Residue substitutions in a minibinder against an HTH arsR-type domain-containing protein

The target is an HTH arsR-type domain-containing protein.

Target sequence: MRAVQAAKIFAAMASEPRLKILAYLSKSTMTAGEIAERFDMAKPSLSKHLSILENAGLISSVKKGKFIHYSIVEEHIVNSLDGYLQEVCPTRKPLREESAAKAKSDVED

Starting binder sequence: DNMFDTLAEAFASAVRIIELIEQGDKEEAKELIKQLQERLKELEKEMENEILKKIIKPILKILDELA

All structures and binding effects described here are computed rather than measured, and may be mistaken.

1. D5E lengthens an acidic residue in binder helix 1 that touches the similarly charged target residue E16. In the predictions, this is a non-event for binding, and the parent sequence is retained. E5 loses the direct contact but stays near E16, so any repulsion presumably persists.

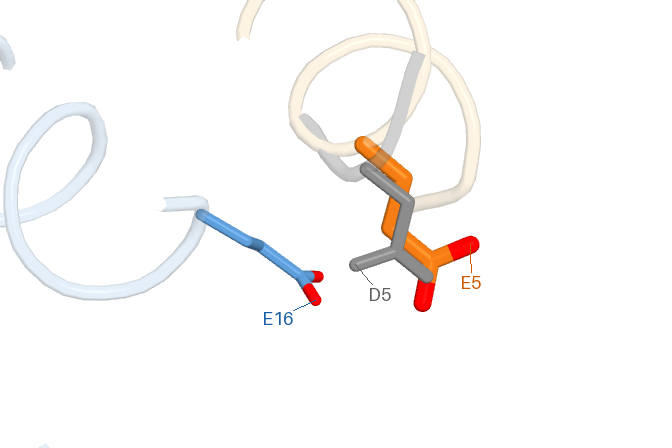
D5E beside target E16, with the old side chain in gray, the new one in orange and the target residue in blue. In every panel, a dashed line is a polar contact in that particular model; a bond that most other predictions lack is treated as absent in the text.

2. E65A removes a helix 3 glutamate that touches target L85 and forms a salt bridge with target R92. According to the model, it probably raises affinity, and the variant becomes the parent sequence. A65 meets target V88, while binder P58, K61 and I62 gain contacts with target L81, L85 and Y84, respectively. Closer nonpolar packing along helix 3 may outweigh losing both the salt bridge and a hydrogen bond between binder E22 and target Y84.

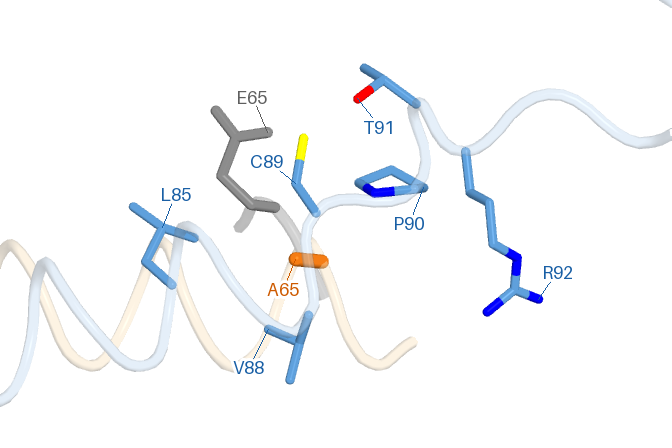
E65A with target L85, V88, C89 and R92.

3. P58L replaces a helix 3 proline that rests against target L81. The modelled interaction benefits, and the substitution is carried forward. L58 keeps that contact and also reaches target V78. Leucine plausibly covers more hydrophobic surface while restoring the backbone hydrogen bond that proline cannot donate within a helix.

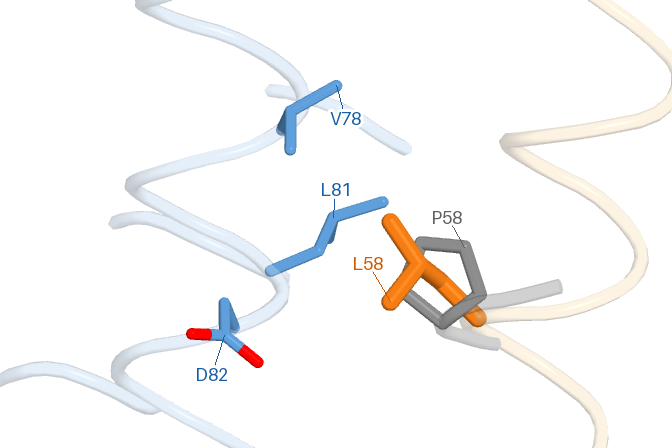
P58L with target V78, L81 and D82.

4. I62V shortens a helix 3 residue lying against target L81, Y84 and L85. The predicted result is a loss for binding, so isoleucine stays. V62 retains only Y84, and binder K61 and A65 lose contact with target L85 and V88, respectively. A single methyl group thus appears to help seat this stretch of helix.

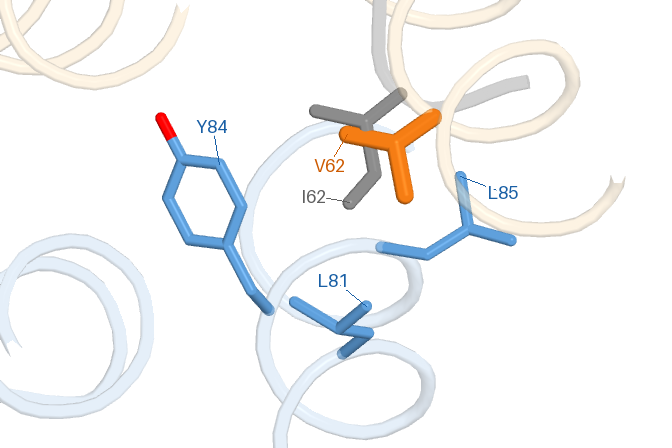
I62V with target L81, Y84 and L85.

5. I51F introduces an aromatic ring in helix 3, where isoleucine touches target S26, I72 and E74. The model suggests little change in affinity, and the parent sequence stands. F51 additionally reaches target M13 and I77, while binder I55 exchanges target I77 for L81. The ring may redistribute packing more than it improves it.

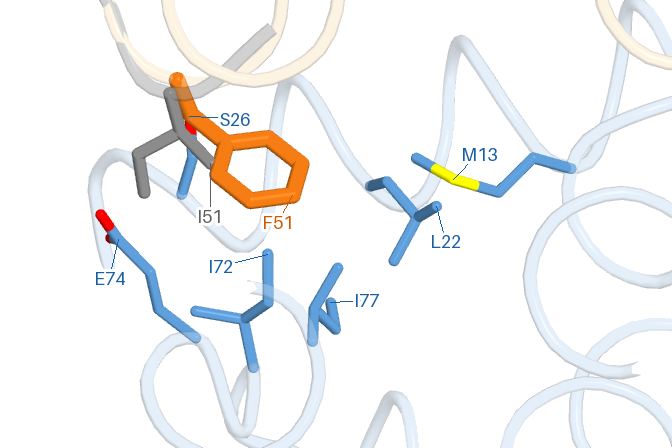
I51F with target M13, S26, I72, E74 and I77.

6. T6N alters a helix 1 residue with no persistent target contact. The computed interaction is essentially unaffected, and the substitution is not retained. N6 likewise makes no lasting contact, which probably explains why either polar side chain serves.

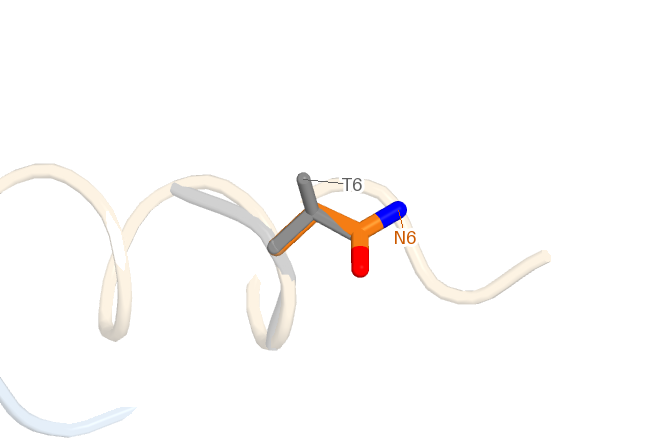
T6N, with no target residue near enough to be drawn.

7. A14V enlarges a helix 1 alanine that touches target F10. By the predictions, this is a setback for binding, and alanine is kept. V14 touches the same residue, so the contacts alone do not explain the result. A branched side chain may crowd the ring, and valine also favors helices less than alanine does.

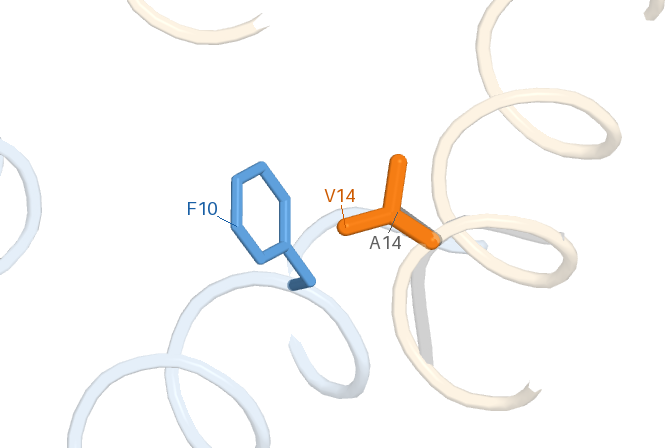
A14V with target F10.

8. F4Y adds a hydroxyl group to a helix 1 ring that contacts target E16, L19 and K20. Modelled affinity stays about level, leaving the parent sequence in place. Y4 keeps L19 and K20 but loses E16, suggesting that this last contact contributes little.

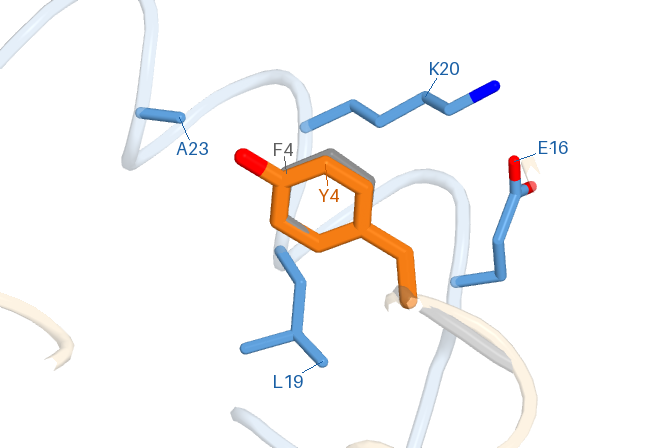
F4Y with target E16, L19, K20 and A23.

9. N2H and I59A are made together: N2 in helix 1 has no lasting target contact, whereas I59 in helix 3 touches target F10. The predicted interaction improves, and both enter the parent sequence. H2 remains unengaged, A59 still touches F10, and binder L66 gains contact with target Y84. The smaller residue might let helix 3 settle more favorably, although neither substitution is tested alone.

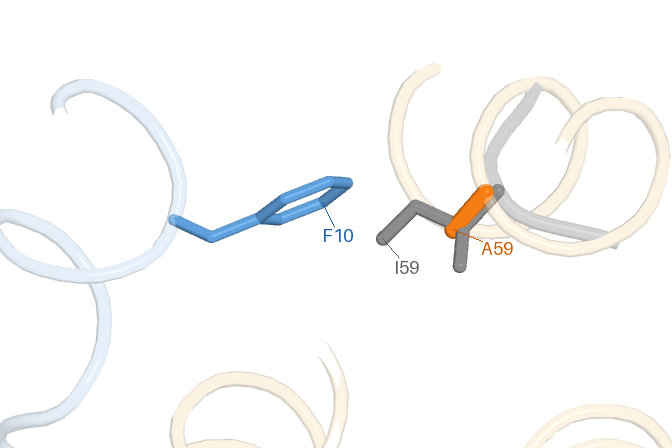
I59A with target F10.

10. E22M replaces a helix 1 glutamate that touches target A3. The predictions make this neutral for binding, and glutamate remains. M22 also meets only A3, so its greater hydrophobicity apparently finds little further surface to bury.

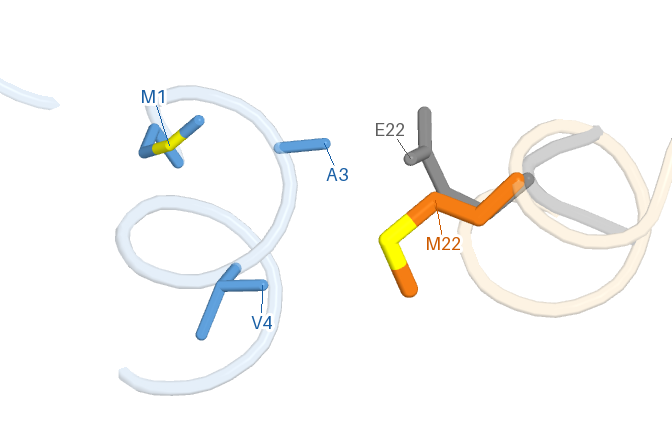
E22M with target M1, A3 and V4.

11. A8L and I62M jointly alter a helix 1 alanine lying against target A14 and S15, and the helix 3 isoleucine contacting target L81, Y84 and L85. According to the model, the pair probably lowers affinity greatly, and both are discarded. L8 additionally reaches target E16, while M62 keeps L85 but gives up L81 and Y84 for target F10. Binder K61 loses target L85, and binder A65 loses target V88 and C89. Leucine may be too bulky for its site, and the helix 3 losses resemble those of I62V, but the two effects cannot be separated.

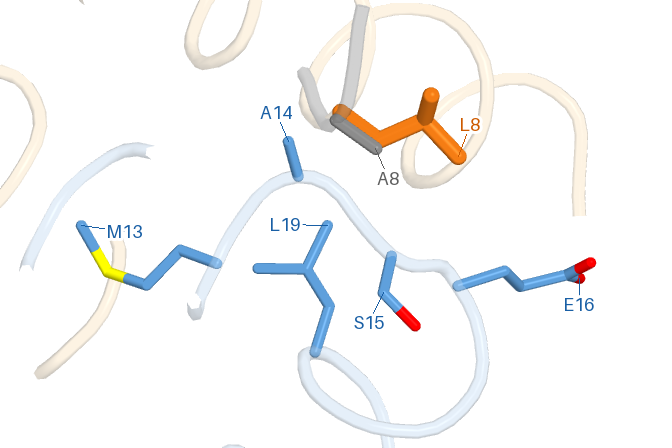
A8L with target M13, A14, S15, E16 and L19.

12. F11Q puts a polar side chain in helix 1, where phenylalanine sits among target F10, M13, A14 and L19. The modelled interaction suffers, and phenylalanine is retained. Q11 loses L19 while keeping the others, and binder F4 gains target A23. An amide is probably a poor replacement for a large nonpolar ring in these hydrophobic surroundings.

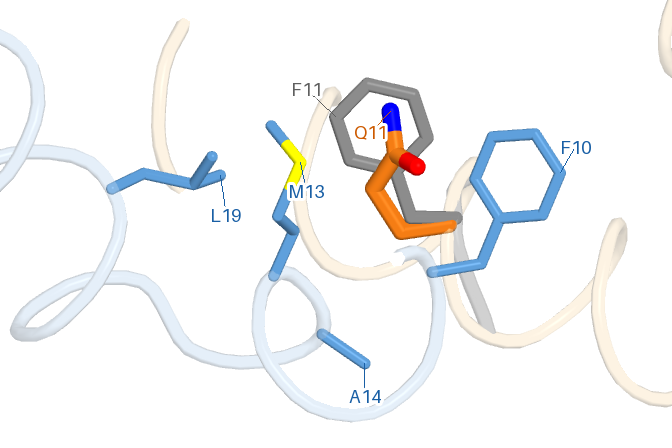
F11Q with target F10, M13, A14 and L19.

13. L52F enlarges a helix 3 leucine that only grazes target L19 and A23. As computed, it makes little difference to binding and is not adopted. F52 engages target L19, L22 and A23, while binder F4 gains contact with A23 and binder N49 loses it. The added contacts bring no evident benefit, and do not themselves reveal why.

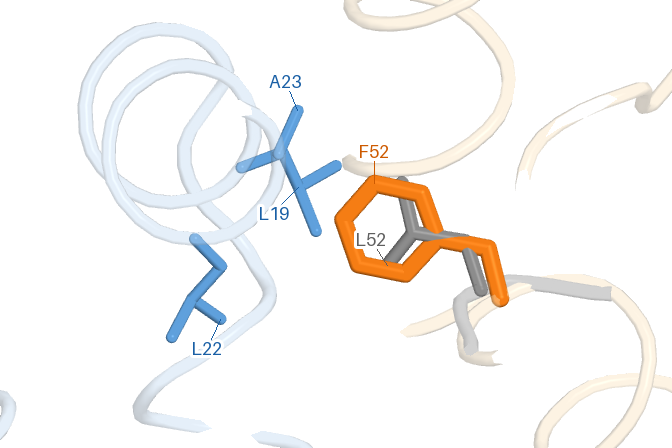
L52F with target L19, L22 and A23.

14. K61L removes the charge from a helix 3 residue touching target L85. The model indicates that affinity probably does not change, so lysine stays. L61 maintains the contact, while binder A65 loses target C89. The aliphatic portion of lysine may already supply the packing this site needs.

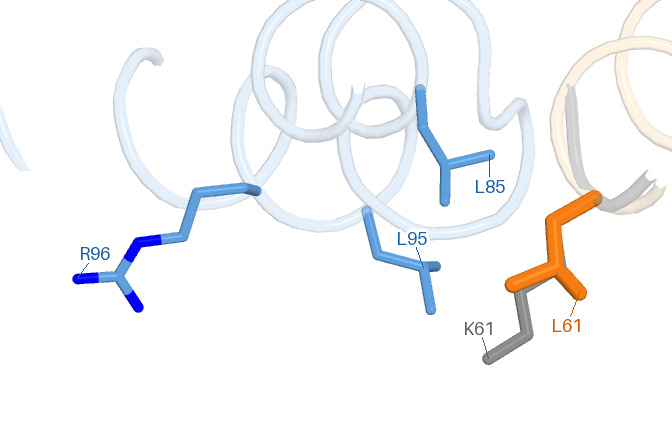
K61L with target L85, L95 and R96.

15. F4L and D5E change neighbors in helix 1, where F4 touches target L19 and K20, and D5 touches target E16. The predicted interaction is much the same, and neither is kept. Both new residues preserve these contacts, although the like charges are no longer close. Since D5E alone is also neutral, leucine seems an adequate replacement for the ring.

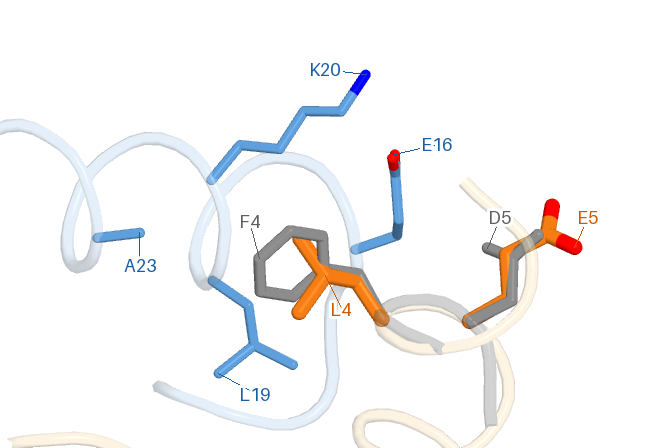
F4L and D5E with target E16, L19, K20 and A23.

16. D5T removes the negative charge from the helix 1 aspartate beside target E16. In the predictions, this is neither a gain nor a loss for binding, and the parent sequence is unchanged. T5 only brushes E16. Together with the glutamate variants, this suggests that repulsion here costs little.

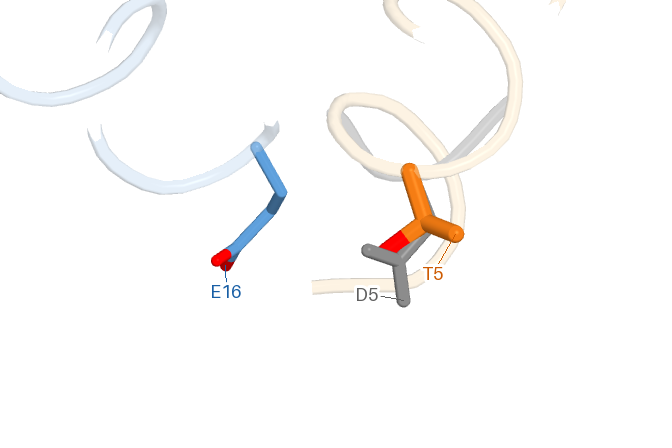
D5T with target E16.

The best design is variant 9, which carries N2H, P58L, I59A and E65A. It is predicted to be far better than the starting binder, and its interface is modelled with confidence.

Final binder sequence: DHMFDTLAEAFASAVRIIELIEQGDKEEAKELIKQLQERLKELEKEMENEILKKIIKLALKILDALA

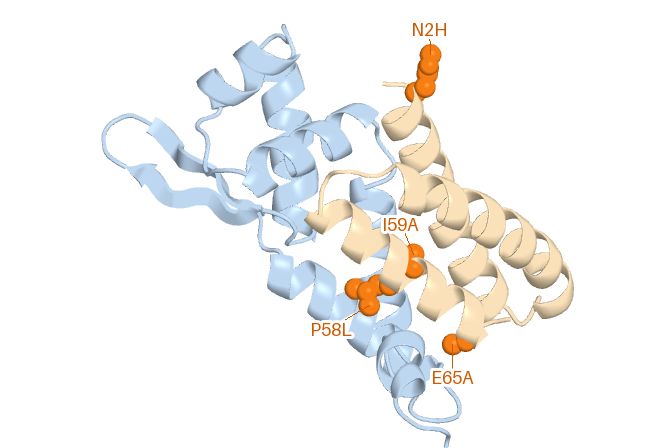
The final complex, with the target in pale blue, the binder in pale orange and side chains that differ from the start as orange spheres.

For this target, the predictions favor a closely fitted, largely hydrophobic face formed by binder helices 1 and 3. In helix 1, they favor a large nonpolar residue, F11, against target F10, M13, A14 and L19, with a small alanine at position 14 and possibly at position 8. Binder L7, V15 and I18 extend this face, though they are never varied. In helix 3, they favor leucine at 58 against target V78 and L81, isoleucine at 62 against target L81, Y84 and L85, and alanine at 65 against target V88 and C89. Alanine at 59 is supported only in combination with N2H. The hydrogen bond from binder N49 to target S26 and the salt bridge from binder K54 to target E74 persist, but their importance is untested.

The predictions disfavor glutamine at binder position 11, valine at 14 or 62, and especially A8L combined with I62M. Binder positions 4, 5, 6, 22, 51, 52 and 61 tolerate the substitutions tried without benefiting from them. Overall, modelled binding appears to depend more on matching side-chain size and shape to each hydrophobic site than on adding bulk or contacts.